The starting design is an antibody Fv directed against a STAS domain-containing protein from Streptomyces.

Target sequence: MLQLISRQDDLVIASLEGEVDLFTSDEVRAAGERLLDDGCRLLILDTSPLTYIDSSGITALLALWQRLEDEHGALIMAIPDEHLRRRMGILGLDGVITVTATLHDALTRARAIGAGAVPRPRTSQTEAETA

Starting design: VH: EVQLVQSGAEVKKPGASVKVSCKASGYTFTRDYMHWVRQAPGQGLEWIGYIDPLNGRTTYRRKFQGRVTMTADTSTSTVYMELSSLRSEDTAVYYCARRRIFIFYFDYWGQGTLVTVSS VL: DVQVTQSPSSLSASVGDRVTITCRSSQSASDELLGNLLSWYLHKPGKAPQLLIYEASTRASGVPDRFSGSGSGTDFTLTISSLQPEDFATYYCQQQWNRLFTFGQGTKVEIK

Here is the predicted structure of the unmutated complex.
């Protein structure tokens, strides 16, 4: 489930706890959307207490990511579990959703995005193709 | 380069309203927040509130709730602050100031707009 | 609401003096994950405010190293190690607490 840890205006740190699957993914998405409706532009998800995620859970996260991208925000996932990080890489999701190994790395990445030092994970290939 | 260019000075009578504009350039207008801060003569800086230009959501200091309205026009990259029921103590220089997303301070400021409220 | 009080309200100093300004808040400006949500500004008559220090201790770009900030929790300090003629101004601390942004009342630094 998605649990709020900390909020400062547009920045929210939440955890994904337990199993995120067909039976829980709709509630995870709805909880995330409520945070975005209330002004969240940066969502950092700590996956330390996450025990399982499947394609339904991943679809819910991509929906939140897409909405954040449309609103000029960011989704960052802190994934300390090396096996889960590798699985995200195999699925190609780390080229879409920003993934870090620790919560502190996620916060460092978020500050860099706010300062303009690190581009968001979107490509500019469309601009190159129209040239 | 980021620029915030405000509308010119205003002279108003008590009870009227004033609408100050702040035109932004040099960045993605809907990405960042716009704040308003004022300074009355002989007084310190006073935060009024801010708007998220993407969705029009506002947050106002309680002192100004009910008298201030902030709006954004994305087609012109312009934020407006309207203050109603003006009093002499609303005489101040009004500044717009940008706050980037994920940042907790104001990095660029407009030049200021003097609003004078006198009978 | 958050209340932020600076001390002193004004001071007079000579060029070369060490100047210390304090900022005290009714709400902690420290977050275990986000650091210190407190900033310092310089304001001269007829000009827009200028950011000096953010996150309590990080100098903004172009700010001379004679300016330094420190503190945590509810108590913060701006120090000017060797006052220069261009440092005559009013200094403000500013705190973010959730969606609220609060300036201290200001400290006017006058050259003797």
């Amino acid at each position: 489930m998605l649990q709020l840890i900390s909020r400062q205006d547009d920045l929210v740190i939440a955890s994904l706890e337990g199993e995120v699957d067909l039976f829980t993914s709709d509630e995870v998405r709805a909880a995330g959307e409520r945070l975005l409706d209330d002004g969240c532009r940066l969502l950092i998800l700590d996956t330390s207490p996450l025990t399982y995620i499947d394609s339904s859970g991943i679809t819910a996260l991509l929906a939140l990511w897409q909405r954040l991208e449309d609103e000029h925000g960011a989704l960052i996932m802190a994934i300390p579990d090396e096996h889960l990080r590798r699985r995200m890489g195999i699925l190609g999701l780390d080229g879409v959703i920003t993934v870090t190994a620790t919560l502190h790395d996620a916060l460092t990445r978020a500050r860099a995005i706010g300062a303009g030092a690190v581009p968001r994970p979107r490509t500019s290939q469309t601009e190159a193709e129209t040239a | 380069e980021v620029q915030l260019v405000q509308s010119g000075a205003e002279v108003k009578k008590p009870g009227a309203s004033v609408k100050v504009s702040c035109k932004a350039s040099g960045y993605t207008f809907t990405r960042d927040y716009m704040h308003w801060v004022r300074q009355a003569p002989g007084q310190g800086l006073e935060w009024i509130g801010y708007i998220d230009p993407l969705n029009g959501r506002t947050t106002y200091r309680r002192k100004f709730q009910g008298r201030v309205t902030m709006t954004a026009d994305t087609s012109t990259s312009t934020v407006y602050m309207e203050l109603s029921s003006l009093r002499s103590e609303d005489t101040a220089v009004y500044y717009c100031a940008r706050r980037r997303i994920f940042i907790f301070y104001f990095d660029y400021w407009g030049q200021g707009t003097l609003v004078t409220v006198s009978s | 609401d958050v209340q932020v009080t600076q001390s002193p309200s004004s001071l007079s100093a000579s060029v070369g003096d060490r100047v210390t300004i304090t900022c005290r808040s009714s709400q902690s400006a420290s977050d275990e994950l986000l650091g210190n949500l407190l900033s310092w500004y310089l304001h001269k008559p007829g000009k827009a405010p200028q950011l000096l220090i953010y996150e309590a201790s990080t100098r903004a770009s172009g700010v001379p190293d004679r300016f330094s900030g420190s503190g945590s929790g509810t108590d913060f300090t701006l120090t000017i190690s060797s006052l220069q003629p261009e440092d005559f101004a009013t200094y403000y601390c500013q705190q973010q607490w959730n969606r609220l942004f609060t300036f201290g009342q200001g400290t006017k630094v006058e050259i003797k």

Residues are numbered sequentially along each chain, not by an antibody scheme. All structures and outcomes here are model predictions, and experiments might show different effects on binding.

The heavy chain meets the target's charged loops, pairing its D52 with target R41 and its R99 with target D9, while its Y33 and Y50 hydrogen-bond to target D10 and D9, respectively. Heavy-chain F102, in CDR-H3, lies among target R41, L42, G73, A74, I113 and G114. The light chain covers the strand residues around target Q8, and its E55 forms a salt bridge with R111 on a target helix.

## Step 1: heavy-chain position 104

Heavy-chain F104L scores below the starting design. The phenylalanine, in CDR-H3, only grazes target Q8 and R111, and the leucine variant cannot be placed reliably on the target. Such slight contacts do not explain the loss.

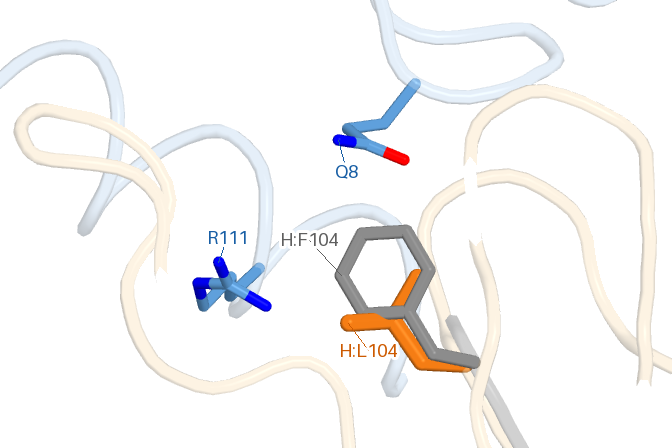
Heavy-chain F104L near target Q8 and R111, with the old side chain in gray, the new one in orange and target residues in blue. These views use one predicted model apiece and draw its polar contacts as dashes; the discussion ignores those that don't recur across predictions.

## Step 2: light-chain position 34

Light-chain L34T also scores below the start. This CDR-L1 leucine rests against target Q8 and L11, and its backbone hydrogen-bonds to target R111. The variant's placement is uncertain, but a small, polar threonine may cover that surface less well.

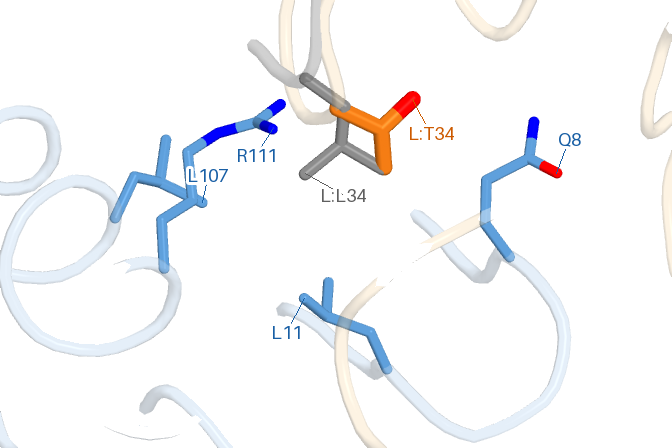
Light-chain L34T, laid onto the earlier design's pose, with target Q8, L11, L107 and R111.

## Step 3: light-chain position 33

With light-chain L33M, the variant scores below the start, which remains the working design. The leucine sits on a hydrophobic patch formed by target I13 and L103. A flexible methionine may fit there less snugly, although no dependable structure is available to show it.

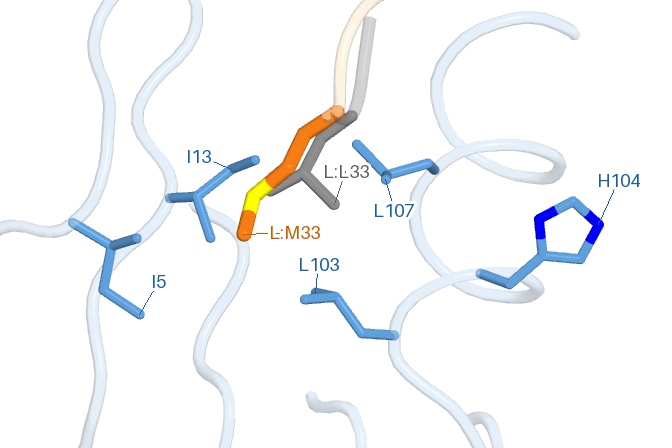
Light-chain L33M with target I5, I13, L103, H104 and L107.

## Step 4: heavy-chain position 103

Heavy-chain I103F scores far above the working design and is carried forward. Where the CDR-H3 isoleucine touches only target G114, phenylalanine lies against R111 and A115, a helical turn apart. The broad ring probably covers the helix better, enough to outweigh the hydrogen bonds lost from heavy-chain R100 to target G114 and from light-chain L34 to target R111.

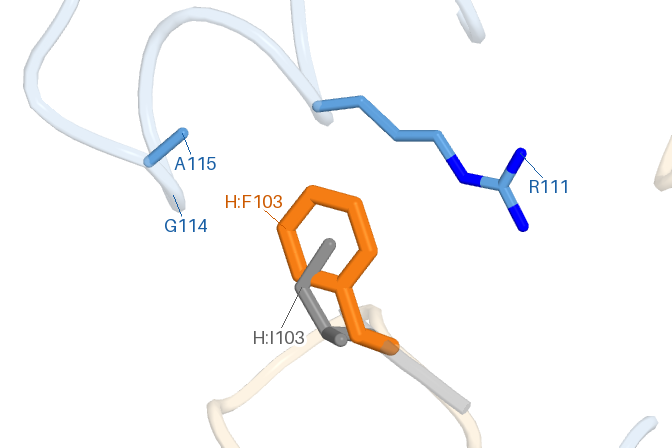
Heavy-chain I103F with target R111, G114 and A115.

## Step 5: light-chain positions 34 and 37

Light-chain L34I/L37R scores far above the working design and replaces it. Isoleucine keeps target Q8 and L11, trades L107 for S6 and R7, and restores the backbone hydrogen bond to R111. Arginine still leans on target Q8 but also hydrogen-bonds to it, which a leucine side chain cannot do. New hydrogen bonds also join light-chain D31 to target S6 and the heavy-chain F102 backbone to target R111. Fuller engagement of the strand is a plausible cause, but neither mutation can be credited alone.

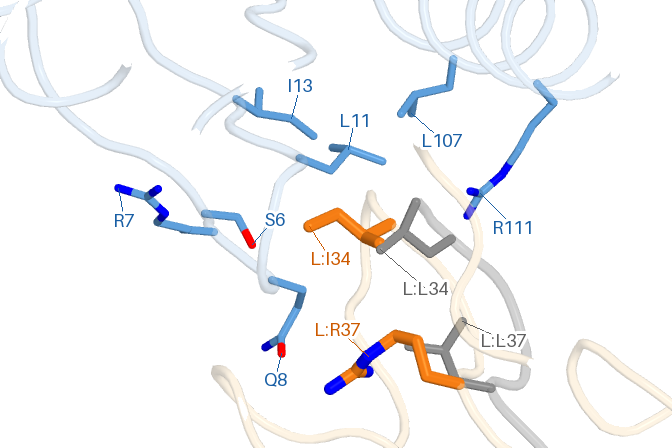
Light-chain L34I/L37R with target S6, R7, Q8, L11, I13, L107 and R111.

## Step 6: light-chain position 96

Light-chain Q96R scores far below the working design. The CDR-L3 glutamine hydrogen-bonds to target Q8, whereas the arginine variant has no trustworthy arrangement on the target. A longer, charged side chain may crowd a site that light-chain R37 already engages.

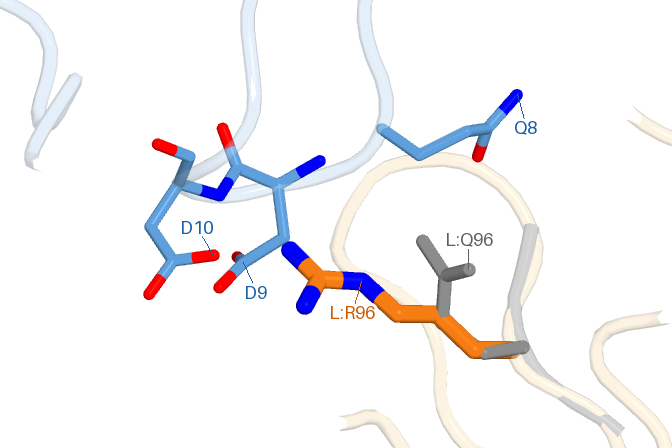
Light-chain Q96R, laid onto the earlier design's pose, with target Q8, D9 and D10.

## Step 7: heavy-chain position 54 and light-chain position 37

The pair heavy-chain L54F/light-chain R37E scores far below the working design. In CDR-H2, phenylalanine retains target E71 and H72 and adds D70. Glutamate leaves target Q8 for a salt bridge with R111. Meanwhile, light-chain I34 loses target S6 and R7, and light-chain N98 loses its backbone bond to Q8. Loosening along the strand may outweigh the new contacts, though the two mutations cannot be separated.

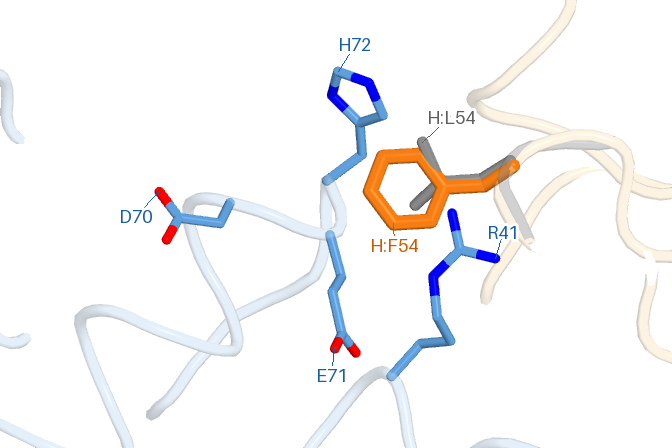
Heavy-chain L54F with target R41, D70, E71 and H72.

## Step 8: heavy-chain position 104 and light-chain position 34

Together, heavy-chain F104I/light-chain I34L score below the working design. The heavy-chain isoleucine keeps target Q8 but not L11. The restored light-chain leucine adds target I13 but lacks the backbone bond to R111. Hydrogen bonds from light-chain R37 to target Q8 and from heavy-chain F102 to target R111 also disappear. These polar losses may explain the decline, and either mutation could be responsible.

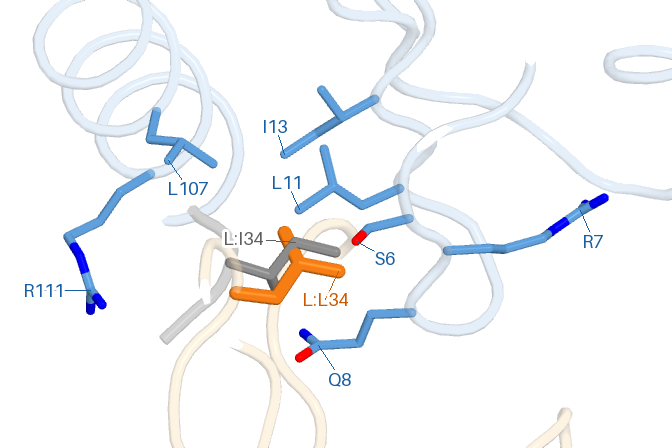
Light-chain I34L with target S6, R7, Q8, L11, I13, L107 and R111.

## Step 9: heavy-chain position 102

Heavy-chain F102H scores far below the working design. Histidine keeps the backbone bond to target D10 and contact with R41, L42 and G114, but loses G73, A74, I113 and the bond to R111. Its smaller, more polar ring appears poorly suited to this largely nonpolar site.

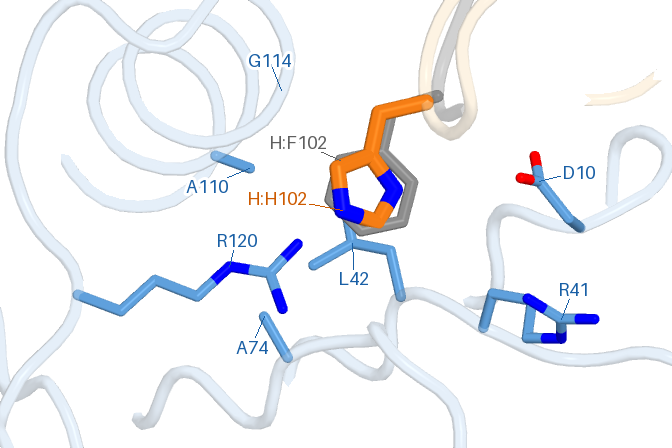
Heavy-chain F102H with target D10, R41, L42, A74, A110, G114 and R120.

## Step 10: heavy-chain position 33

The heavy-chain Y33D variant scores far below the working design. The CDR-H1 tyrosine rests on target D10 and hydrogen-bonds to it. Aspartate gains a salt bridge with target R41 but brings negative charge close to D9 and D10. That repulsion and the loss of the ring probably cost more than the bridge returns.

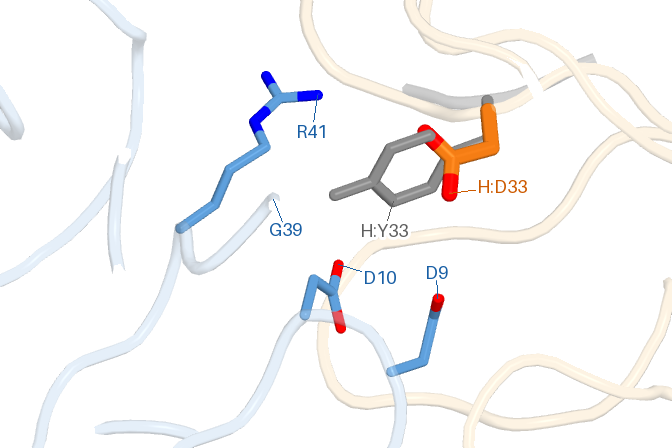
Heavy-chain Y33D with target D9, D10, G39 and R41.

## Step 11: heavy-chain position 50 and light-chain position 37

Heavy-chain Y50I/light-chain R37Y scores below the working design. The CDR-H2 isoleucine gives up the hydrogen bond to target D9 and finds no lasting contact in its place. The light-chain tyrosine stays against target Q8 without the arginine's hydrogen bond. Either loss, or both, could account for the result.

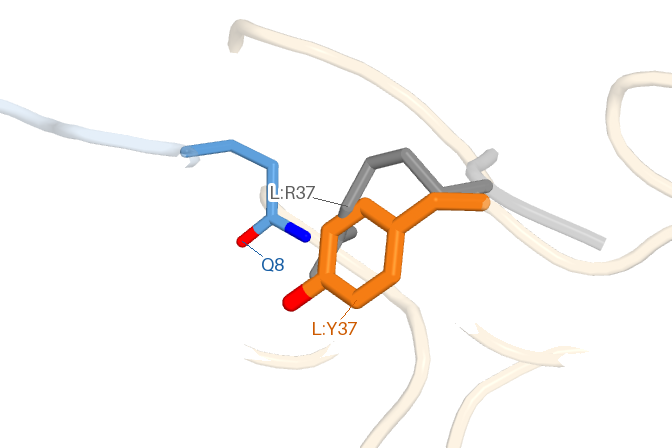
Light-chain R37Y with target Q8.

## Step 12: heavy-chain position 102

With heavy-chain F102M, the variant scores far below the working design. Methionine shifts to lie among target L11, L42, A110 and R111, and the backbone bonds to D10 and R111 are lost. Taken with the histidine result, this suggests that the site favors a side chain that is both aromatic and nonpolar.

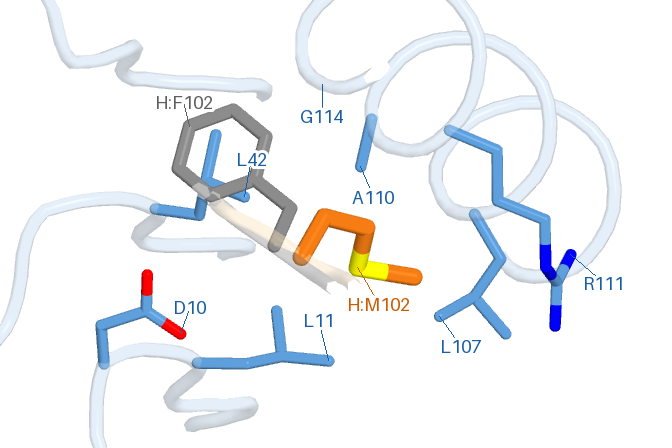
Heavy-chain F102M with target D10, L11, L42, L107, A110, R111 and G114.

## Step 13: heavy-chain position 54

Heavy-chain L54K scores below the working design. Lysine preserves contact with target E71 and H72 and adds a hydrogen bond to the D70 backbone, so the contacts offer no clear explanation. Partly burying a charge may carry a cost.

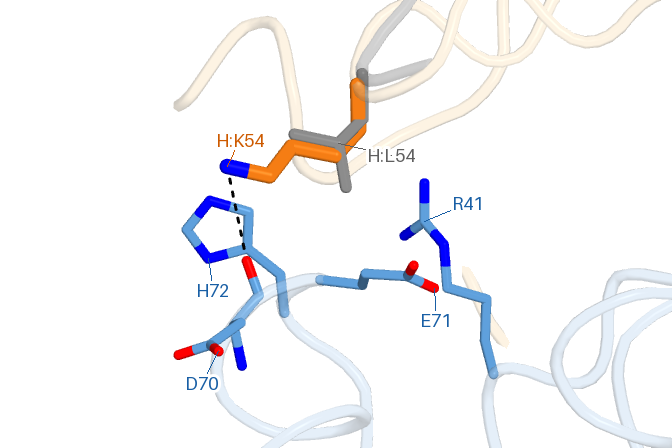
Heavy-chain L54K with target R41, D70, E71 and H72.

## Step 14: heavy-chain position 103

The reversion heavy-chain F103I scores below the working design. Phenylalanine by now spans target R111, G114 and A115, whereas isoleucine again reaches only G114. Heavy-chain F102 also loses its backbone bond to target R111. This supports the inference that covering the helix matters.

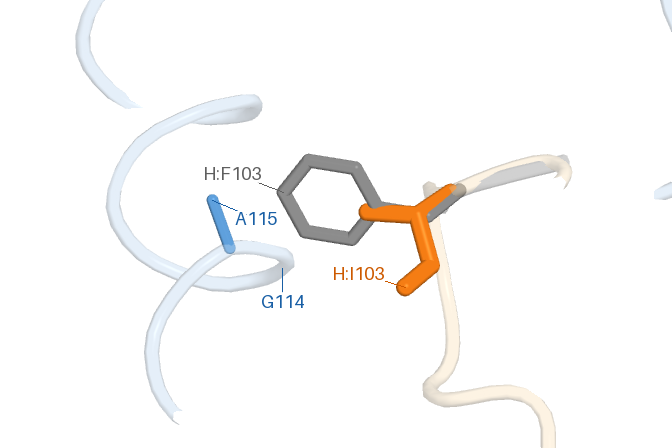
Heavy-chain F103I, with the old binder laid onto the new pose, beside target G114 and A115.

## Step 15: heavy-chain position 104

Heavy-chain F104S scores above the working design and is kept. Serine gives up target Q8 and L11 and makes no persistent contact, so the benefit is probably indirect. In the heavy chain, R99 gains a salt bridge with target D10, I101 reaches target L42, and F102 moves from target R41 and G73 toward L11, A110 and R111 while keeping its backbone bond to D10. A small, polar residue may let CDR-H3 settle in a way that bulky hydrophobic ones do not, although leucine and isoleucine were tried in different sequence contexts.

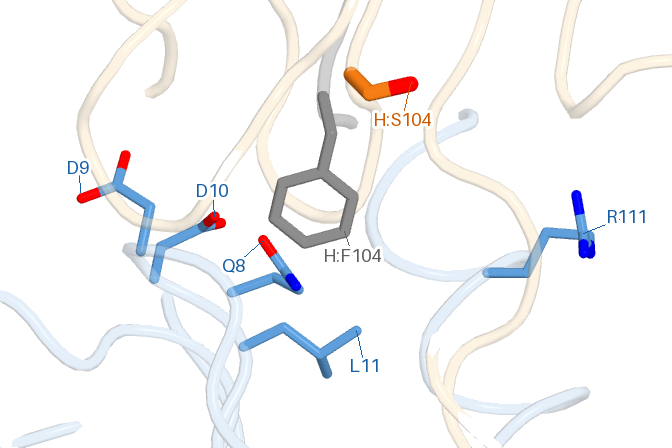
Heavy-chain F104S with target Q8, D9, D10, L11 and R111.

## Step 16: heavy-chain position 29

Heavy-chain F29L scores about level with the working design and is not adopted. Neither side chain at this CDR-H1 position stays in touch with the target, which is consistent with the lack of change.

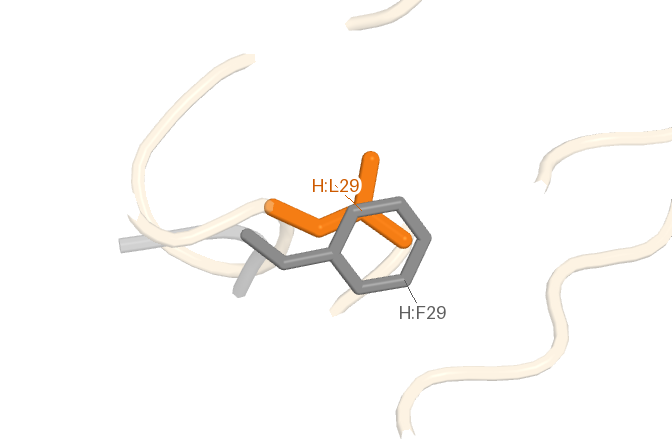
Heavy-chain F29L, with no target residue close enough to be drawn.

## The resulting design and the target's preferences

The best design overall carries heavy-chain I103F/F104S and light-chain L34I/L37R. It scores far above the start, and its interface is predicted with confidence.

Final design: VH: EVQLVQSGAEVKKPGASVKVSCKASGYTFTRDYMHWVRQAPGQGLEWIGYIDPLNGRTTYRRKFQGRVTMTADTSTSTVYMELSSLRSEDTAVYYCARRRIFFSYFDYWGQGTLVTVSS VL: DVQVTQSPSSLSASVGDRVTITCRSSQSASDELIGNRLSWYLHKPGKAPQLLIYEASTRASGVPDRFSGSGSGTDFTLTISSLQPEDFATYYCQQQWNRLFTFGQGTKVEIK

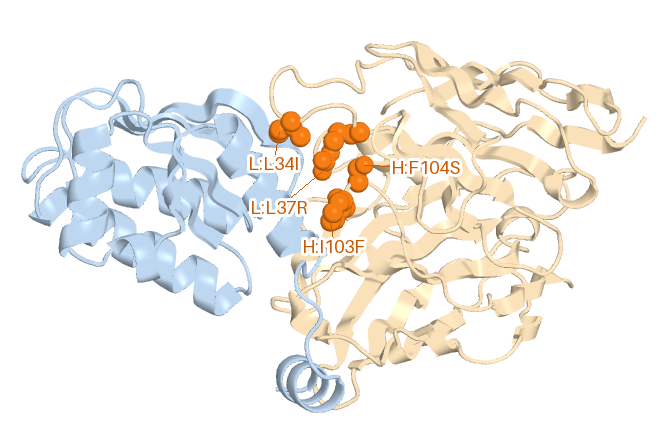
The whole final complex, with the target in pale blue, the binder in pale orange and side chains that differ from the start as orange spheres.

The predictions favor phenylalanine at heavy-chain position 102, beside target L42, and at 103, across the target helix from R111 to A115. Serine is preferred at heavy-chain 104, apparently because it leaves the loop room to adjust. Target D9 and D10 are best met by heavy-chain Y33, Y50 and R99, with heavy-chain D52 opposite target R41. Along the target's strands, the favored light chain has branched hydrophobic residues, L33 and I34, together with R37 and Q96 near target Q8. The support for light-chain I34 and R37 and for heavy-chain Y50 comes from paired mutations.

The predictions argue against negative charge at heavy-chain 33, histidine or methionine at heavy-chain 102, and lysine at heavy-chain 54. In the light chain, they disfavor methionine at 33, threonine at 34 and arginine at 96. An added salt bridge or hydrogen bond is not enough by itself to improve predicted binding, particularly when it comes at the expense of contacts around target Q8, D9 and D10.